# Fitting a nanobody to an acidic face of acyl carrier protein

An acidic surface poses an awkward chemical problem. Its carboxylates offer salt bridges and hydrogen bonds, but water already solvates them well, so each contact has to repay the cost of displacing it. The target here was a gammaproteobacterial acyl carrier protein, and the binder was a nanobody.

Target sequence: MIKANDLWSLMAQADIDVEASEANTEKTFSELGLDSLDVFNFFVEVDTEYGVVVADDEFEALNTLEKVAQRINQSSAA

Starting nanobody: EVQLVESGGGLVQAGGSLRLSCVASGITISDRPLAWYRQPPGNERDWVATIGRRRTNYADSVKGRFTVSRDNAKNTLYLQMNSLEPEDTATYYCWDHRNQIWGQGTLVTVSS

Structure prediction before any mutation:
Amino acid sequence: MIKANDLWSLMAQADIDVEASEANTEKTFSELGLDSLDVFNFFVEVDTEYGVVVADDEFEALNTLEKVAQRINQSSAA
Amino acid sequence: EVQLVESGGGLVQAGGSLRLSCVASGITISDRPLAWYRQPPGNERDWVATIGRRRTNYADSVKGRFTVSRDNAKNTLYLQMNSLEPEDTATYYCWDHRNQIWGQGTLVTVSS
């Protein structure tokens, strides 16, 4: 089971310059300053690390690190 | 072949300091993000810190006490740990996401 904090390494892999904090795991990617390319690249790294493919039409629903961690954990439970 | 080898672990009293090394071969550390994780006894691995191209991020539990750096000439990643607490007791690993490679780990024991 992964935590939202595990995903800060993937932000770094996607070359996204955001400070890690517990509070920032609950902010939307737009609030953190990510543009659409940043979000796409982040989800590429999610697929690489966890094998979870997130479609473009899911990006608004999965718009915080907390939500992405929950989605990853739901996939490994399946 | 890519290898990561951690070293520098040991027994230290609470309040003490320790510097861990992760020597890389088969990759050049200067052009990629690398991470430190730790696994406390009987627990899962927890993220500690990631040094990226633009910034170094730390878990809240270690912010202000731990510092990551790299020495590109030695192809080595460092973790400087200050103000150590018994809760920092763990096996520490470096991680390269790109190659999906962990080091073998180095044990840090912090005694009270």
């Amino acid at each position: 089971m992964i935590k939202a904090n595990d995903l800060w390494s993937l932000m770094a892999q996607a070359d996204i310059d955001v400070e890690a904090s517990e509070a920032n795991t609950e902010k939307t990617f737009s609030e953190l300053g990510l543009d659409s390319l940043d979000v796409f690249n982040f989800f590429v790294e999610v697929d690489t690390e966890y094998g979870v493919v997130v479609a473009d039409d899911e990006f608004e629903a999965l718009n915080t690190l907390e939500k992405v961690a929950q989605r990853i954990n739901q996939s490994s439970a399946a | 072949e890519v290898q990561l080898v951690e070293s520098g672990g040991g027994l230290v009293q609470a309040g003490g300091s320790l510097r861990l090394s992760c020597v890389a071969s088969g990759i050049t550390i200067s052009d990629r993000p690398l991470a430190w994780y730790r696994q406390p006894p009987g627990n899962e691995r927890d993220w500690v810190a990631t040094i990226g191209r633009r910034r170094t991020n730390y878990a809240d539990s270690v912010k202000g006490r731990f510092t990551v750096s790299r020495d590109n000439a030695k192809n080595t990643l460092y973790l400087q740990m200050n103000s150590l607490e018994p809760e920092d007791t763990a096996t520490y690993y470096c991680w390269d996401h790109r190659n999906q490679i962990w080091g073998q780990g180095t044990l840090v024991t912090v005694s009270s």

All structures and effects described here came from computation, not experiment. Numbering is sequential along each chain and follows no antibody scheme. Each mutant was built on and compared with the baseline, the best design up to that point.

In the starting model, the binder's CDR2 lay along a target loop running from Asp15 to Ser21. CDR1 met the target's helical Ala12 and Gln13, and CDR3 reached Glu45 and Glu49.

## The acidic loop and the CDR3 edge

Upon Arg55Asp, the complex was predicted to form far less readily. The binder's Arg55 had made a salt bridge with target Asp17 and rested against Val18 and Glu19. The mutant could not be placed reliably, plausibly because it put a negative charge beside two target carboxylates.

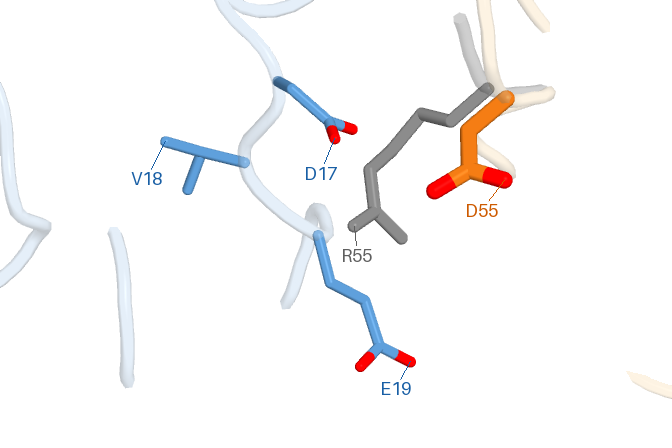
Arg55Asp overlaid on the earlier pose near Asp17, Val18 and Glu19, with the old side chain gray, the new one orange and target residues blue. In every panel, a dashed line is a polar contact in that particular model; the text goes by what most predictions agree on, which may be fewer bonds.

Bearing Arg54Ile + Gln100Ala, the binder was predicted to bind more strongly, and this became the baseline. Ile54 gave up arginine's salt bridge to target Asp15 but lay against both Asp15 and Asp17, while the binder's Arg53 took over the bridge. Ala100 lost glutamine's hydrogen bond to target Glu49, and the binder's Tyr37 gained one to Asp6. Neither mutation was tested alone, so the credit cannot be divided.

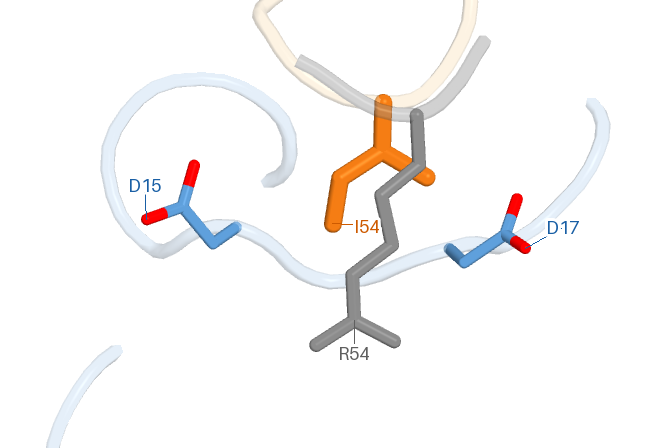
Arg54Ile beside target Asp15 and Asp17.

His97Leu in CDR3 was evaluated next, and the prediction was favorable. Histidine had hydrogen-bonded to target Glu49. Leucine still touched that residue and also reached Ser9 and Leu10, while the binder's Arg98 formed a salt bridge with Glu49. Covering the helix with a nonpolar group and leaving the charge to a neighbor may have been the better arrangement. Leu97 joined the baseline.

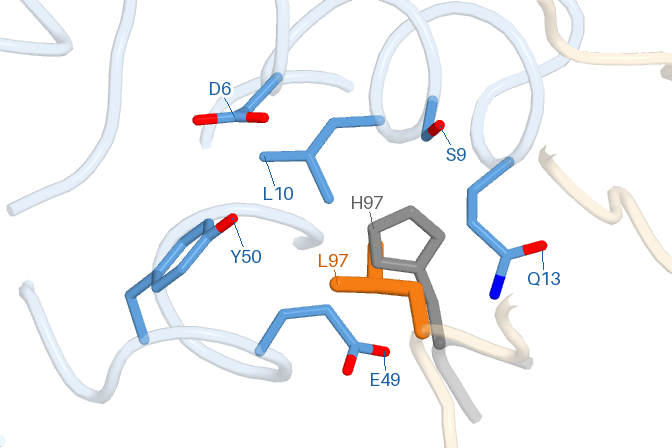
His97Leu with target Asp6, Ser9, Leu10, Gln13, Glu49 and Tyr50.

## Around the Ser9 helix

With Thr50Ile, the modelled complex formed much less readily. The binder's threonine had hydrogen-bonded to target Ser9, whereas isoleucine only pressed against Trp8 and Ser9. The bond from Tyr37 to target Asp6 also disappeared, and the binder's Asp46 came near that like charge. The extra bulk and missing hydroxyl seem to have shifted the fit.

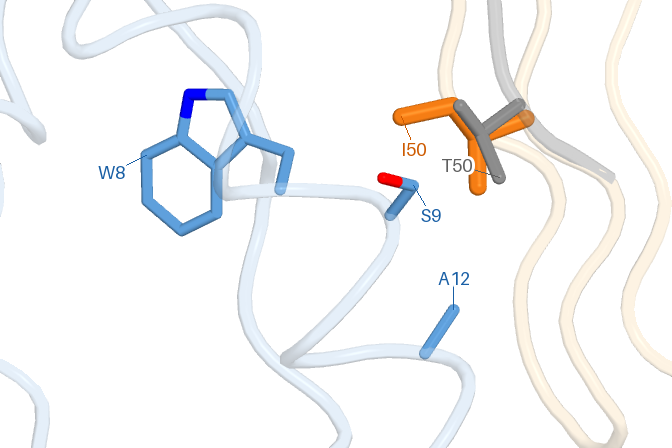
Thr50Ile among target Trp8, Ser9 and Ala12.

Carrying Ala35Thr + Arg53Lys, the binder had about the same predicted strength, so the baseline stayed. Thr35 only grazed target Ser9, as alanine had, and Lys53 preserved the salt bridge to Asp15. The binder's Leu97 gained contact with Gln13, while Thr50 lost its hydrogen bond to Ser9. Either cation appeared workable at 53.

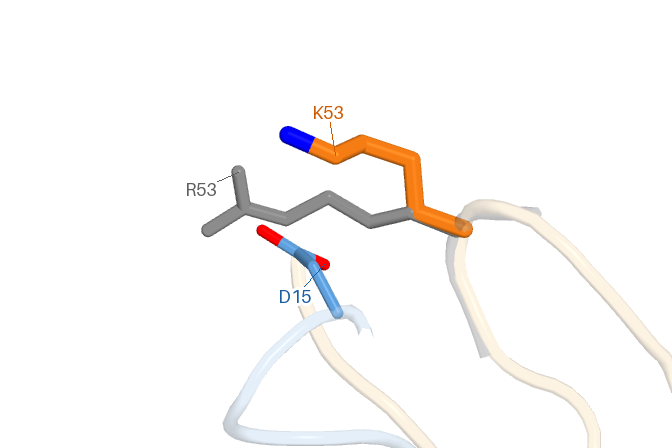
Arg53Lys next to target Asp15.

Ala35Tyr + Asn57Ile received a strongly unfavorable prediction. The binder's Asn57 had hydrogen-bonded to the backbone of target Val18 and Ala20, which an isoleucine side chain cannot do. Tyrosine may also have crowded Ser9. No dependable pose emerged, and either change could have been responsible.

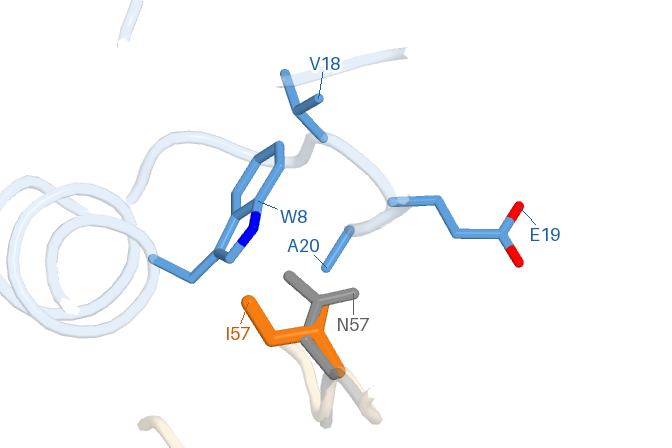
Asn57Ile overlaid on the earlier pose near target Trp8, Val18, Glu19 and Ala20.

Upon Pro33Ile + Gly52Trp, predicted complex formation fell sharply. The binder's Pro33 had sat against target Ala12 and Gln13, and Gly52 had just brushed Ala12. The mutant had no credible placement. Tryptophan in a glycine's space could easily clash, but the pair did not separate that from any effect of isoleucine.

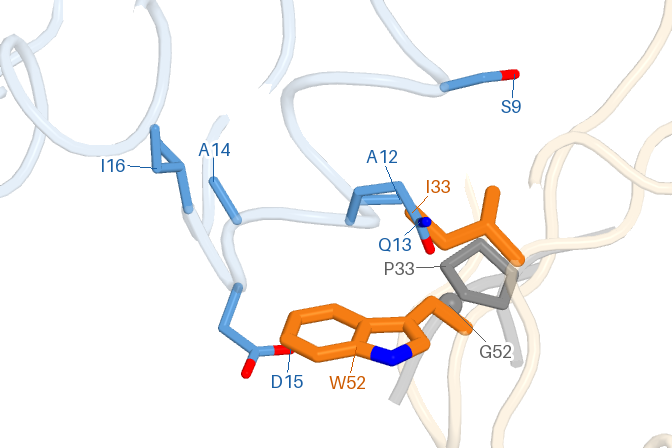
Pro33Ile + Gly52Trp overlaid on the earlier pose near target Ser9 and Ala12 through Ile16.

With Pro33Arg + Ile54Tyr, the binder was expected to bind far less strongly. Both mutations enlarged side chains already touching the target, at Ala12 and Gln13 for Pro33 and at Asp15 and Asp17 for Ile54. Crowding was possible at either site, though the model was too uncertain to show it.

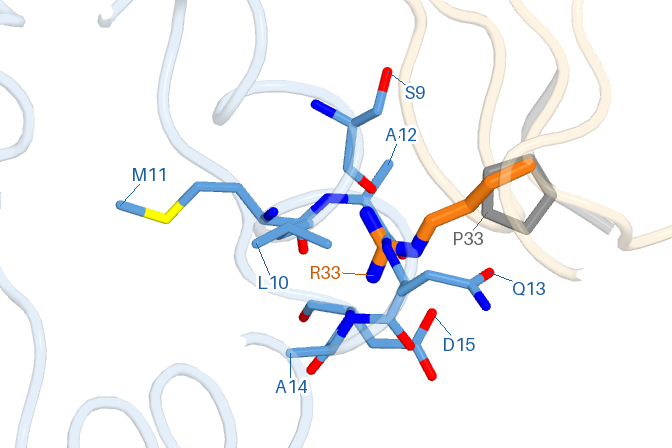
Pro33Arg overlaid on the earlier pose along target Ser9 through Asp15.

## CDR2 along the Asp15 to Ala20 loop

The computed verdict on Arg55Lys was strongly unfavorable. Lysine kept the positive charge, yet no trustworthy pose remained. The binder probably needed arginine's reach and flat guanidinium group to pair with target Asp17 while lying over Val18 and Glu19.

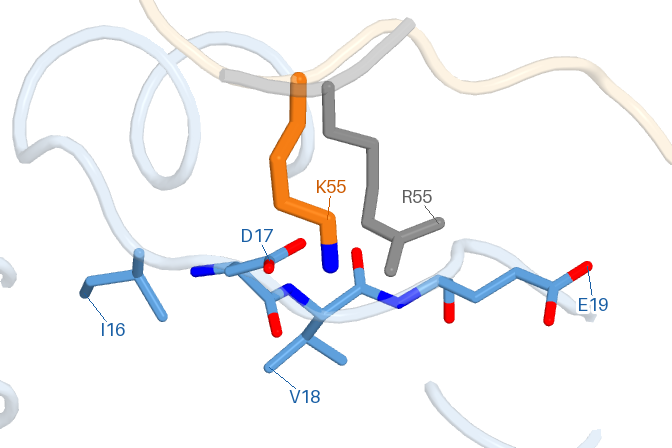
Arg55Lys overlaid on the earlier pose beside target Ile16, Asp17, Val18 and Glu19.

After Ile54His, the complex was predicted to form much less readily, and its geometry was left unresolved. A flat, polar ring may have fitted against target Asp15 and Asp17 less well than the binder's aliphatic isoleucine. This also made the earlier tyrosine suspect.

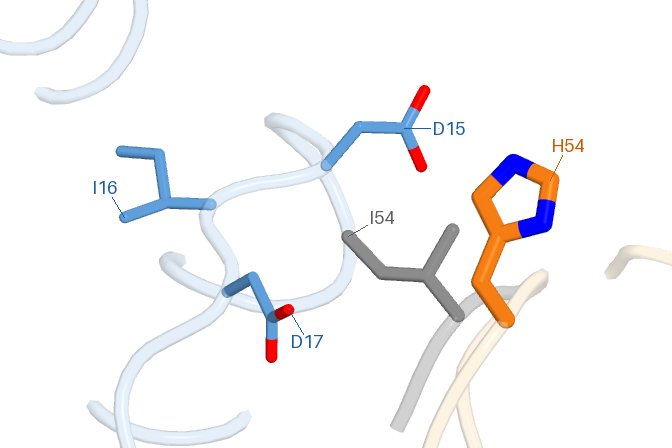
Ile54His overlaid on the earlier pose near target Asp15, Ile16 and Asp17.

Bearing Asn57His, the binder lost much of its predicted strength and had no reliable pose. Histidine can form hydrogen bonds, but its ring presumably could not reproduce the small amide's fit to the backbone of target Val18 and Ala20. Unlike the paired isoleucine, this change isolated position 57.

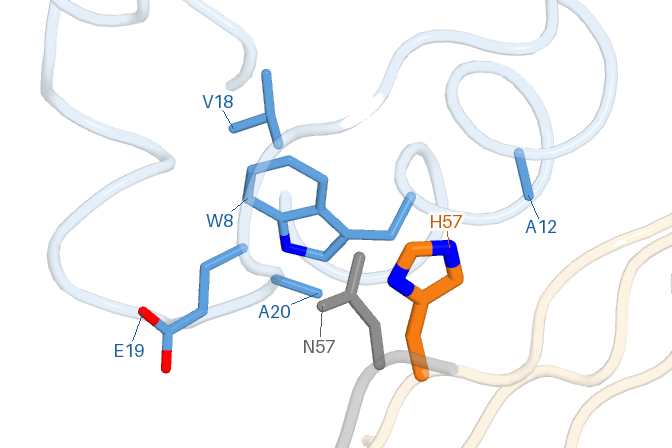
Asn57His with target Trp8, Ala12, Val18, Glu19 and Ala20.

Ile54Val was judged neutral for predicted binding, and the baseline kept isoleucine. Valine touched the same target residues, Asp15 and Asp17, suggesting that a compact branched side chain was enough and the extra carbon added little.

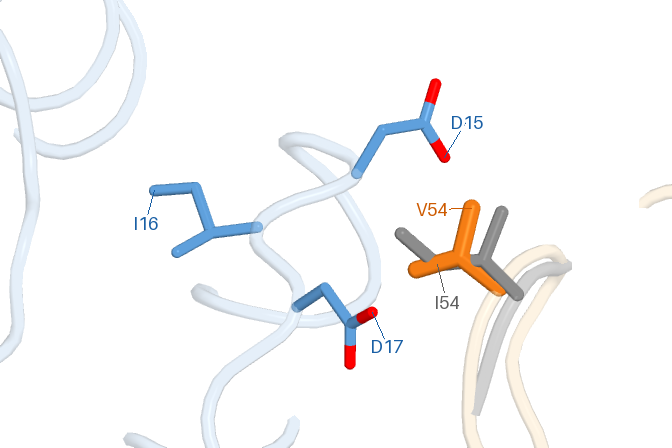
Ile54Val beside target Asp15, Ile16 and Asp17.

## Gln13, Glu49 and the neighboring loop

Upon Pro33Gln, the modelled complex formed far less readily. Glutamine kept proline's contacts with target Ala12 and Gln13, reached Ser9, and added hydrogen bonds to the backbone of Ser9 and Gln13. These contacts did not explain the loss, although burying a flexible polar group may have cost more than the bonds returned.

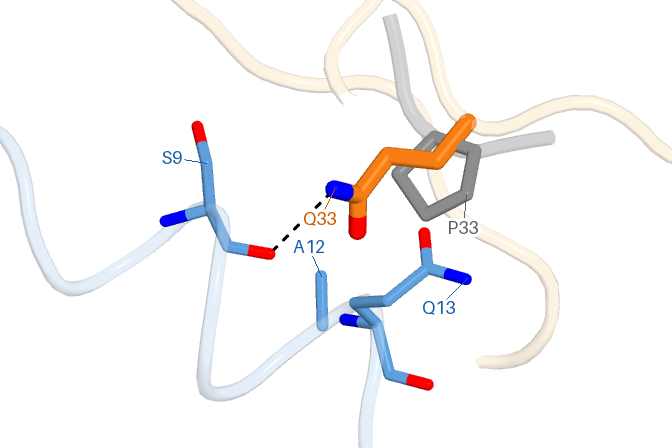
Pro33Gln against target Ser9, Ala12 and Gln13.

With Arg98Tyr, the binder was predicted to bind much less strongly. The mutation removed the cation that had paired with target Glu49, and no convincing pose was found. Lost charge, the bulky ring, or both could have been the cause.

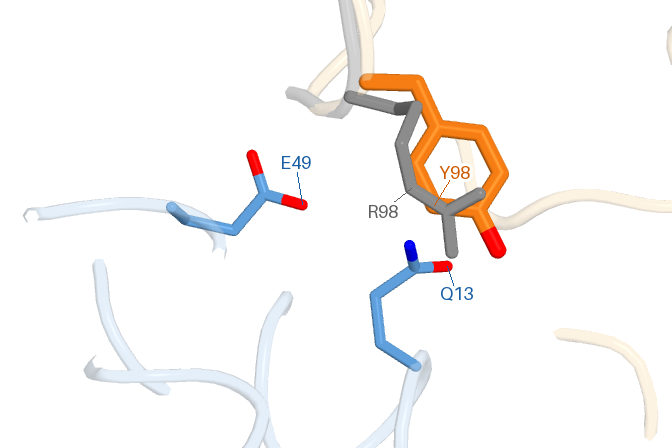
Arg98Tyr overlaid on the earlier pose near target Gln13 and Glu49.

The computed call on Arg55Trp was strongly unfavorable. Tryptophan offered a broad surface but no charge to pair with target Asp17, and the binder could not be positioned with any certainty. Together with aspartate and lysine, it pointed to a need for both arginine's charge and its shape.

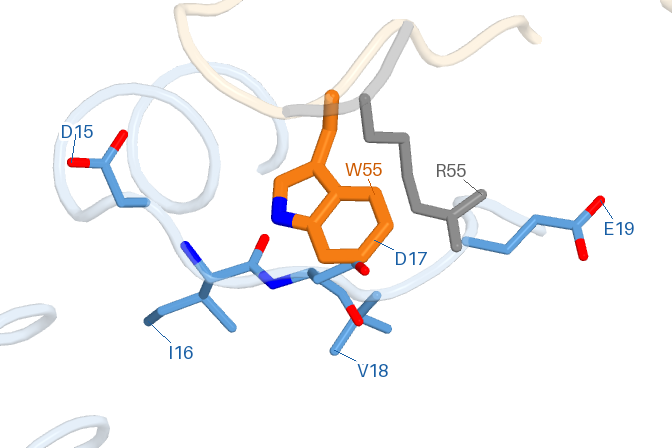
Arg55Trp overlaid on the earlier pose along target Asp15 through Glu19.

Upon Pro33Val, the complex was predicted to form more readily, and the mutation was kept. Valine extended proline's contacts with target Ala12 and Gln13 to Ser9. The binder's Arg53 gained a hydrogen bond to the Gln13 backbone, and Leu97 traded Leu10 for Gln13. Arg98 lost its salt bridge to Glu49, so that pairing was apparently dispensable here. A small nonpolar side chain seemed to suit position 33, while the larger isoleucine had never been tested alone.

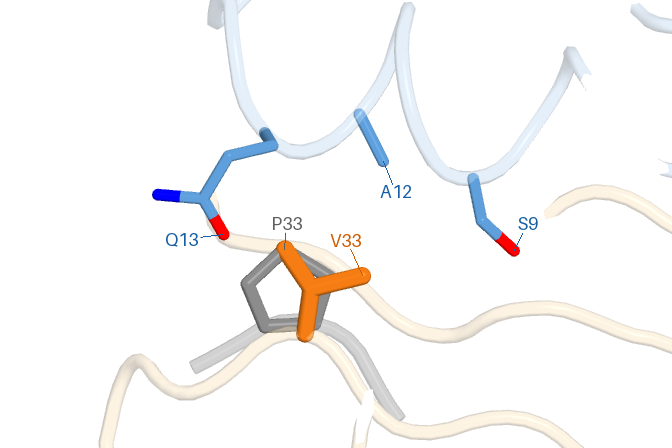
Pro33Val against target Ser9, Ala12 and Gln13.

## What this target wants

The best design combined Pro33Val + Arg54Ile + His97Leu + Gln100Ala. It was predicted to bind far better than the starting nanobody, with a confidently modelled interface.

Final nanobody: EVQLVESGGGLVQAGGSLRLSCVASGITISDRVLAWYRQPPGNERDWVATIGRIRTNYADSVKGRFTVSRDNAKNTLYLQMNSLEPEDTATYYCWDLRNAIWGQGTLVTVSS

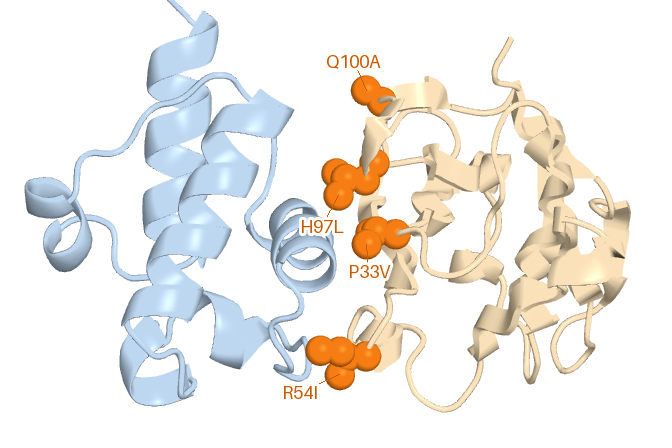
The whole final complex, with the target pale blue, the binder pale orange and side chains that differ from the start as orange spheres.

Along the target's acidic loop, the predictions favored a binder with Arg55 facing Asp17, Asn57 bonding to the Val18 and Ala20 backbone, a cation at 53 for Asp15, and isoleucine or valine at 54. Over the helix bearing Ser9 and Gln13, they favored nonpolar Val33 and Leu97, with Thr50 supplying a hydroxyl to Ser9 and Arg98 retained nearby. Framework residues Tyr37, Asp46, Trp47, Asp60 and Lys63 also made contacts but were never varied.

The predictions argued against aspartate, lysine or tryptophan at 55, histidine at 54 or 57, isoleucine at 50, glutamine at 33 and tyrosine at 98. Large residues at 35 and 52 were suspect too, though only tested in pairs. Overall, the models favored a few precisely shaped polar contacts with compact nonpolar side chains between them.